The binder covered a mostly helical patch on globin CTT-I/CTT-IA, a haemoglobin of the midge Chironomus thummi thummi. Proline, alanine and leucine formed the nonpolar middle of this patch, with an asparagine and an aspartate at one end and lysines and another aspartate at the other. All structures and effects on binding described here came from computational prediction rather than laboratory measurement.

Target sequence: GPSGDQIAAAKASWNTVKNNQVDILYAVFKANPDIQTAFSQFAGKDLDSIKGTPDFSKHAGRVVGLFSEVMDLLGNDANTPTILAKAKDFGKSHKSRASPAQLDNFRKSLVVYLKGATKWDSAVESSWAPVLDFVFSTLKNEL

Starting binder sequence: QDFENLSPEELARQLREAQQLLEQQGGDENFVELVFDFLSEDDFEEVEQQLRQQGRQELARIIRIFRQLFRNFIRFSRREQREVFRLYRQQ

The predicted pose of the binder on its target:
């Protein structure tokens, strides 16, 4: 798994953008129309027209919030069971509705967003990569 | 530790004590309510083994305590399980 230093660096990077929930979900949907389609309330709708709505903000908060909660728990092995419980909760909610490939594409789009929205150099990249590997493999394991 | 035939009140008290040990190790304050809803007894065992392999013997011991308390918890009816959480929150 990621080292303590890698986790700390990724957390610091995440803290600079974690409140941009709408922009993050927008970036993901723009890059992945199939992920947008998986949300029945947003399927087939013009992305720019839904971005400013309360419903989009609510769903961005849920999606980005789960990732943020897991990020907050990283760095202390006492939280390992709590992270697993959150992943199992995610799996229970998404097992018939999301695929591992969609999570991979979500991750790729998140990285693209981070590159444009945060200070991104090779040190930041080398810290994020193993952290994202851990978080997304943990979630994918429960699908 | 002897966790046989605990009442809901006794189980809630033991959960609070174990939670305090976990928090001394830096664990999340919402651990009990999240973990008992979503993990199985096998999950507790796997986490314990993982922590021992990582050299985290005190955390592994605390997780073993939670596994034994979980064994008592799952024998309760749903009503009794809700009572355990209600009593736990009061402590």
């Amino acid at each position: 798994g990621p080292s303590g230093d890698q986790i700390a660096a990724a957390k610091a990077s995440w803290n600079t953008v974690k409140n941009n929930q709408v922009d993050i979900l927008y970036a993901v949907f723009k890059a992945n129309p199939d992920i947008q389609t998986a949300f029945s309330q947003f399927a087939g709708k013009d992305l720019d027209s839904i971005k400013g709505t309360p419903d989009f903000s609510k769903h961005a908060g849920r999606v980005v919030g789960l990732f943020s909660e897991v990020m907050d728990l990283l760095g202390n092995d006492a939280n390992t069971p709590t992270i697993l419980a959150k992943a199992k909760d995610f799996g229970k909610s998404h097992k018939s509705r999301a695929s591992p490939a969609q999570l991979d594409n979500f991750r790729k789009s998140l990285v693209v967003y981070l590159k444009g929205a945060t200070k991104w150099d090779s040190a930041v990249e080398s810290s994020w990569a193993p952290v994202l590997d851990f978080v997304f493999s943990t979630l994918k394991n429960e699908l | 530790q002897d966790f046989e035939n605990l009442s809901p009140e006794e189980l809630a008290r033991q959960l609070r004590e174990a939670q305090q040990l976990l928090e001394q190790q830096g664990g999340d304050e919402n651990f009990v309510e999240l973990v008992f809803d979503f993990l199985s007894e096998d999950d507790f065992e796997e986490v314990e083994q993982q922590l021992r392999q990582q050299g985290r013997q005190e955390l592994a011991r605390i997780i073993r305590i939670f596994r034994q308390l979980f064994r008592n918890f799952i024998r309760f009816s749903r009503r009794e399980q809700r009572e355990v959480f209600r009593l736990y929150r009061q402590q």

The binder's second helix initially lay along the target from Pro81 to Asp89, while its third and fourth helices approached target Asp77. Each mutant was made from the working design, the best binder up to that point, and compared with it.

### Mutant 1

Leu34→Phe/Leu39→Trp enlarged two binder leucines. Leu34 had grazed target Thr82, Ala85 and Lys86, and Leu39 had rested against Pro81, Leu84, Ala85 and Lys88. Carrying both mutations, the binder was predicted to be impaired in binding. Phe34 settled on target Ala85 and Lys86, but Trp39 kept only Ala85 and Lys88, suggesting that the added bulk displaced the binder from part of the nonpolar patch.

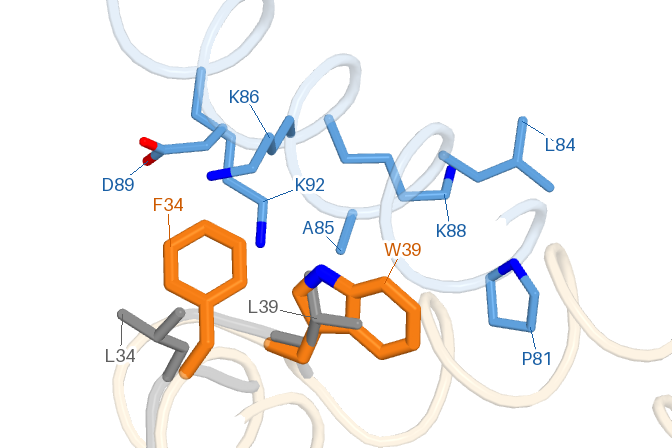
Leu34→Phe/Leu39→Trp near target Ala85, Lys86 and Lys88, with the old binder laid onto the new pose (old side chains gray, new ones orange, target residues blue). Here and below, any dashes link polar atoms that lie close in one sampled model; some don't hold up in repeat predictions, and the text doesn't count them.

### Mutant 2

Leu34→Ile/Phe38→Val altered the loosely engaged Leu34 and removed a ring that lay across target Ala85, Lys88 and Asp89. Binding was expected to stay about level with the working design, which was retained. Ile34 met target Thr82 and Lys86, and Val38 kept the ring's partners, so reaching them apparently required no aromatic group.

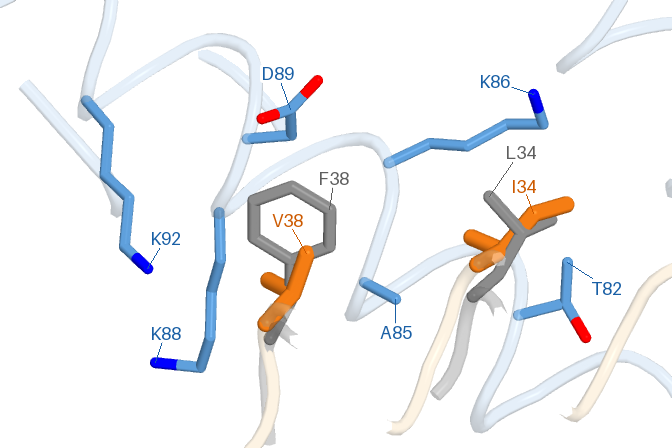
Leu34→Ile/Phe38→Val beside target Thr82, Ala85, Lys86, Lys88 and Asp89.

### Mutant 3

Leu34→Glu/Val47→Leu placed a charge near target Ala85 and lengthened a third-helix residue that touched target Pro81. For this mutant, the modelled interface bound far worse. No reliable pose emerged, so contacts could not explain the result, although the cost of stripping water from a carboxylate may have contributed.

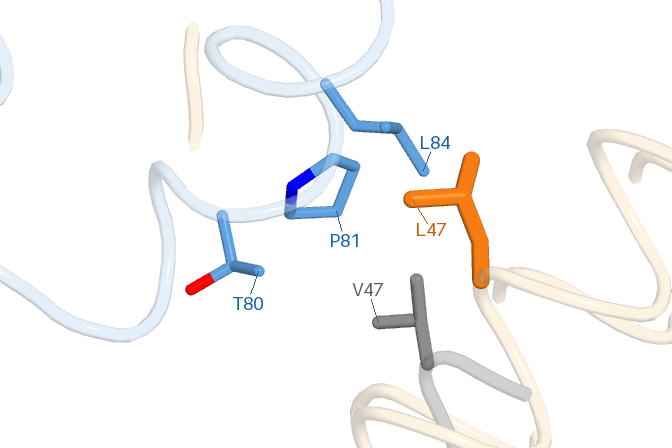
Val47→Leu beside target Thr80, Pro81 and Leu84.

### Mutant 4

Gly26→Val/Asp43→Trp replaced a loop glycine that made a backbone hydrogen bond with target Asn76, and an aspartate that touched target Leu84 and formed a salt bridge with Lys88. On this prediction, the pair made binding much weaker. The binder could not be placed with confidence. Valine may have strained the loop, or the bulky, uncharged tryptophan may have fitted poorly beside the lysine.

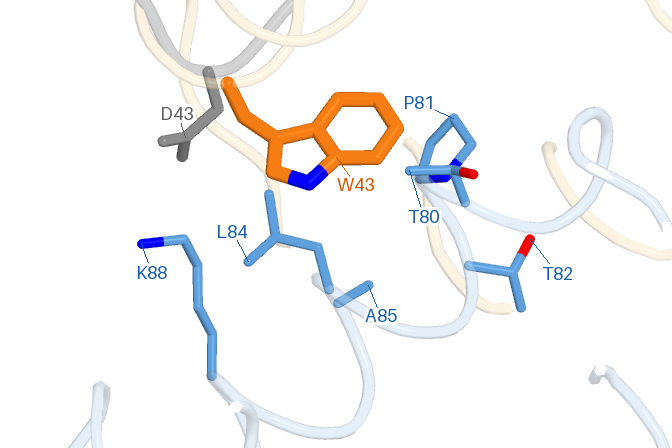
Asp43→Trp near target Leu84 and Lys88, with the mutant laid onto the earlier pose.

### Mutant 5

Leu39→Glu/Leu51→Tyr changed the leucine on the target's nonpolar middle and another resting against target Asp77. The computed outcome was a severe impairment. The pose was again uncertain. A carboxylate would plausibly be ill suited to target Pro81, Leu84 and Ala85, but the tyrosine's share could not be separated.

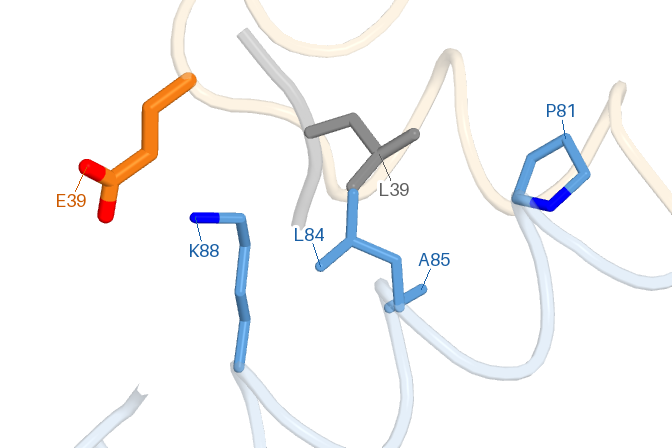
Leu39→Glu near target Pro81, Leu84, Ala85 and Lys88, with the mutant laid onto the earlier pose.

### Mutant 6

Arg75→Gln neutralized a residue in the binder's fourth helix that had no consistent target partner. Carrying it, the binder was essentially unchanged in predicted binding, and the mutation was not kept. Glutamine found no partner either, presumably because the position lay outside the interface.

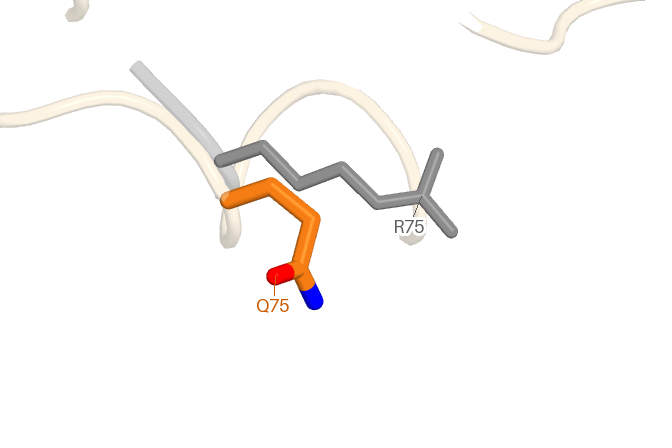
Arg75→Gln, with no target residue near enough to be drawn.

### Mutant 7

Glu29→Pro/Leu59→Ala altered a loop residue without lasting target contact and shortened a leucine that leaned on target Asp77 and Ala78. Binding was expected to decrease. Pro29 remained unengaged and Ala59 only brushed target Ala78. Lost packing was the likelier cause, though proline could also have constrained the loop.

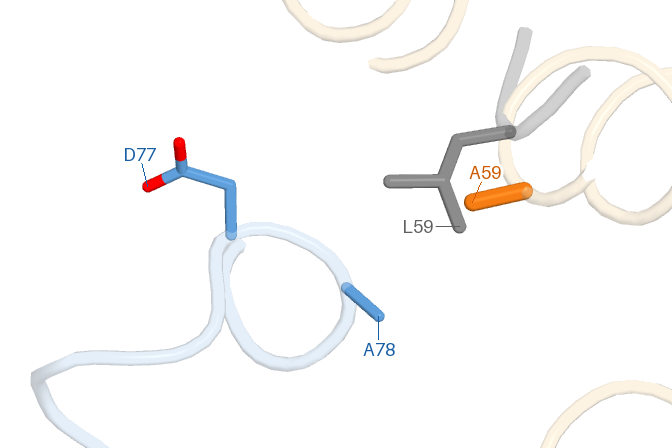
Leu59→Ala beside target Asp77 and Ala78.

### Mutant 8

Leu39→Phe alone put a ring where leucine had met target Pro81, Leu84, Ala85 and Lys88. The modelled interface bound much as before, and leucine was retained. Phe39 held all those partners but Pro81, while binder Gln25 lost its hydrogen bond to target Asn76. Any benefit of the larger surface may have been offset by such losses.

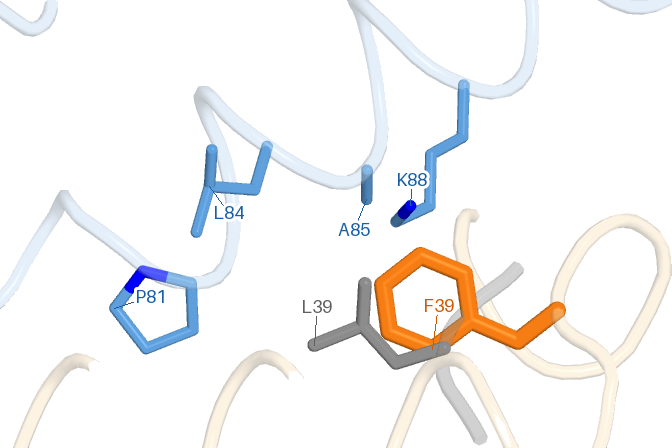
Leu39→Phe against target Pro81, Leu84, Ala85 and Lys88.

### Mutant 9

Leu39→Phe/Val47→Leu enlarged two residues that both touched target Pro81. On this prediction, the combination made binding weaker. Leu47 reached target Pro81 and Leu84, whereas Phe39 retained only Ala85 and Lys88. Since Phe39 alone had been neutral, Leu47 appeared responsible in this setting, perhaps by competing with the ring for space.

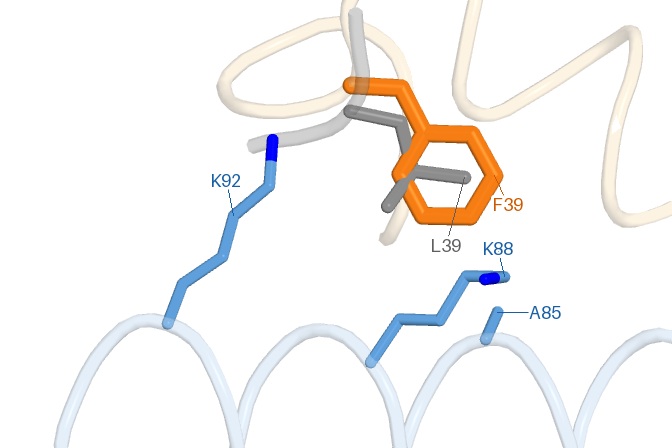
Leu39→Phe near target Ala85, Lys88 and Lys92, with the old binder laid onto the new pose.

### Mutant 10

Leu34→Ile/Arg56→Lys conservatively replaced the leucine skimming target Thr82 and a loop arginine paired with target Asp77. The prediction was an improvement, and this mutant became the working design. Ile34 sat against target Thr82, and Lys56 preserved the salt bridge. Isoleucine's branching may have suited the threonine, but neither mutation was tested alone.

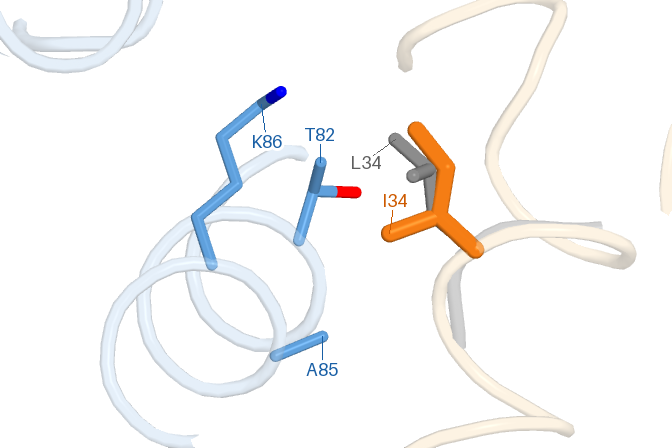
Leu34→Ile beside target Thr82, Ala85 and Lys86.

### Mutant 11

Phe31→Asp/Ile63→Glu put acids in place of a ring resting on target Pro81 and an isoleucine just within its reach. Carrying both, the binder was about unchanged in predicted binding, and neither was adopted. Asp31 only grazed target Thr82, while Glu63 lay against Pro81. The glutamate's methylene groups may have partly replaced the ring, although contacts did not fully explain this tolerance.

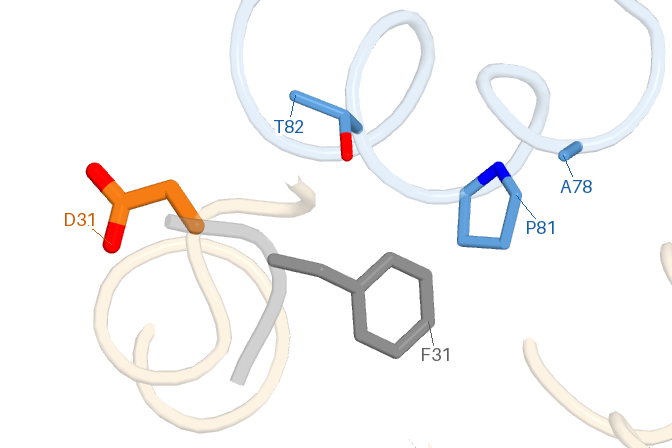
Phe31→Asp near target Ala78, Pro81 and Thr82.

### Mutant 12

Leu22→Tyr/Lys56→Leu changed a first-helix residue touching target Ala78 and removed the salt bridge to target Asp77. Binding was expected to stay roughly level, so the working design stood. Tyr22 met target Pro81 and hydrogen-bonded to Thr82 and the Ala78 backbone, while Leu56 touched target Asp77 and Thr80. These gains possibly balanced the loss of the salt bridge and of hydrogen bonds to target Asn76 and Asn79.

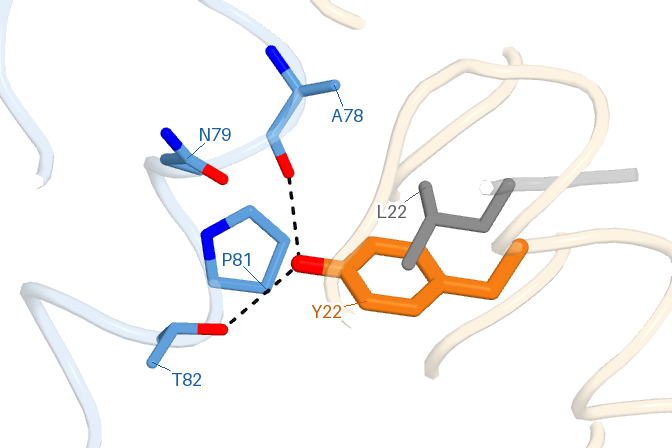
Leu22→Tyr beside target Ala78, Asn79, Pro81 and Thr82.

### Mutant 13

Gln54→His/Leu59→Pro replaced a glutamine at the fringe of target Asp77 and the leucine covering target Asp77 and Ala78. The modelled interface bound worse. His54 stayed marginal, and Pro59 scarcely reached target Ala78. As with alanine, lost packing was a likely cause, and proline may also have disturbed the fourth helix.

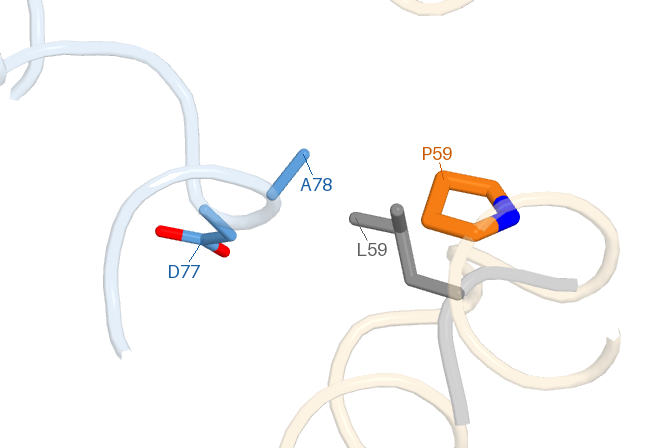
Leu59→Pro beside target Asp77 and Ala78.

### Mutant 14

Val35→Ala/Phe38→Val trimmed two second-helix residues, the first touching target Pro81 and the second Ala85, Lys88 and Asp89. On this prediction, the pair made binding stronger, and both were carried forward. Ala35 had no lasting contact, while Val38 met target Ala85 and Asp89 and made a backbone hydrogen bond with Lys92. Binder Phe31 gained target Thr82, and binder Asp43 and Glu46 formed salt bridges with target Lys92 and Lys88, respectively. Together, the smaller side chains may have let the helix seat better.

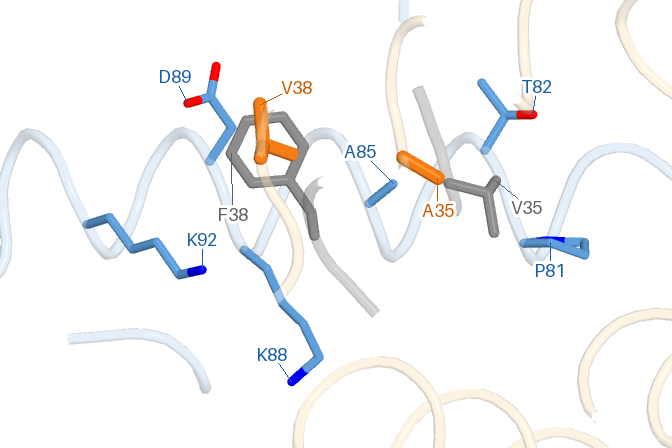
Val35→Ala/Phe38→Val near target Pro81, Ala85, Asp89 and Lys92.

### Mutant 15

Phe31→Ile removed the ring that now spanned target Pro81 and Thr82. The computed outcome was an impairment. Ile31 kept only Pro81, and binder Val38 and Asp43 lost their links to target Lys92. The broad ring seemed to help position this design, although its loss had been tolerated earlier alongside Glu63.

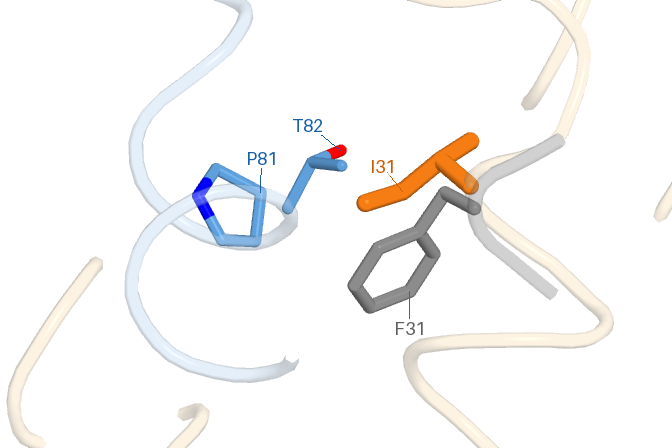
Phe31→Ile against target Pro81 and Thr82.

### Mutant 16

Leu39→Phe recurred in a design where the leucine touched only target Ala85 and Lys88. Carrying it, the binder was improved in predicted binding and became the working design. Phe39 added target Leu84, and binder Ile34 gained Ala85 and Lys86, although the salt bridges acquired in mutant 14 disappeared. Because the same mutation had been neutral before, the smaller Ala35 and Val38 had plausibly made room for the ring.

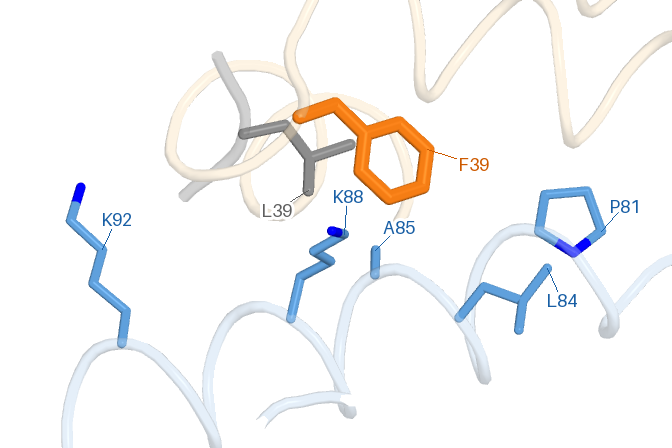
Leu39→Phe among target Pro81, Leu84, Ala85, Lys88 and Lys92.

### Mutant 17

Asp28→Gln/Phe31→Val changed a loop aspartate, which touched target Leu73 and Thr82 and made a backbone hydrogen bond with Asn79, together with the ring over target Pro81 and Thr82. Binding was expected to decrease. Gln28 added a hydrogen bond to target Asn79 and Val31 kept Pro81, but both lost Thr82. The resemblance to Ile31 suggested, without isolating it, a cost of losing the ring.

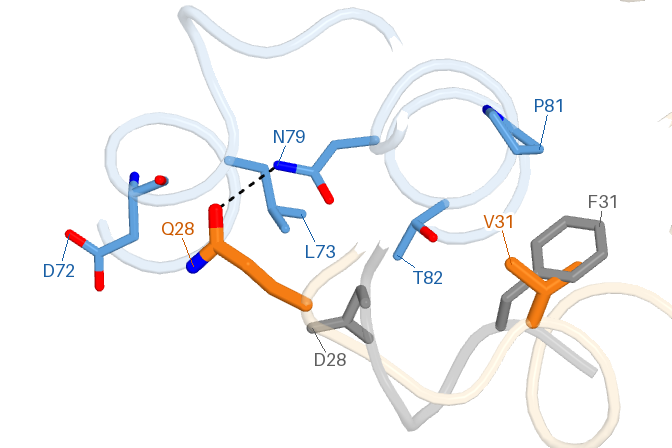
Asp28→Gln/Phe31→Val near target Leu73, Asn79, Pro81 and Thr82.

### The resulting design

The best design overall was mutant 16, which carried Leu34→Ile/Val35→Ala/Phe38→Val/Leu39→Phe/Arg56→Lys. Its interface was modelled with confidence, and its predicted binding was far better than that of the starting binder.

Final binder sequence: QDFENLSPEELARQLREAQQLLEQQGGDENFVEIAFDVFSEDDFEEVEQQLRQQGKQELARIIRIFRQLFRNFIRFSRREQREVFRLYRQQ

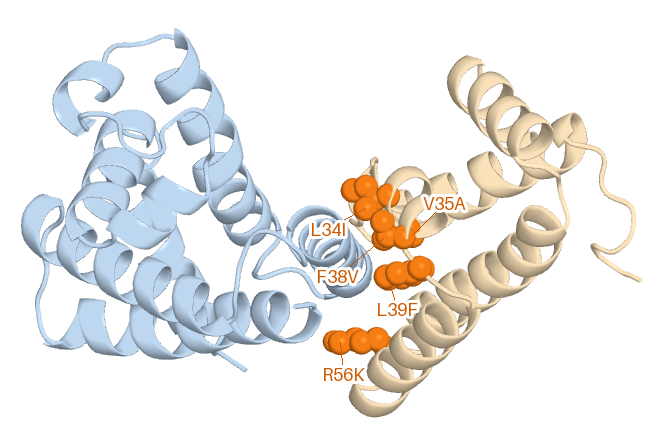
The final complex, with the target pale blue, the binder pale orange and the side chains that differ from the start as orange spheres.

The predictions favored nonpolar coverage of the target from Pro81 to Ala85, with binder Phe31 over Pro81 and Thr82, Phe39 over Leu84, Ala85 and Lys88, and the smaller Ile34, Ala35, Val38 and Val47 around them. At one end, they favored binder Leu59 against target Asp77 and Ala78, with Lys56 supplying a complementary but replaceable charge. Binder Gly26 and Asp28 provided backbone hydrogen bonds to target Asn76 and Asn79, and the acidic Asp43 paired with target Lys88. Further salt bridges to the target's lysines did not track predicted improvement.

The predictions disfavored isoleucine at binder position 31 and leucine at 47 beside Phe39. On the less certain evidence of paired mutations, they also argued against valine at 26 or 31, glutamate at 34 or 39, tryptophan at 39 or 43, and alanine or proline at 59.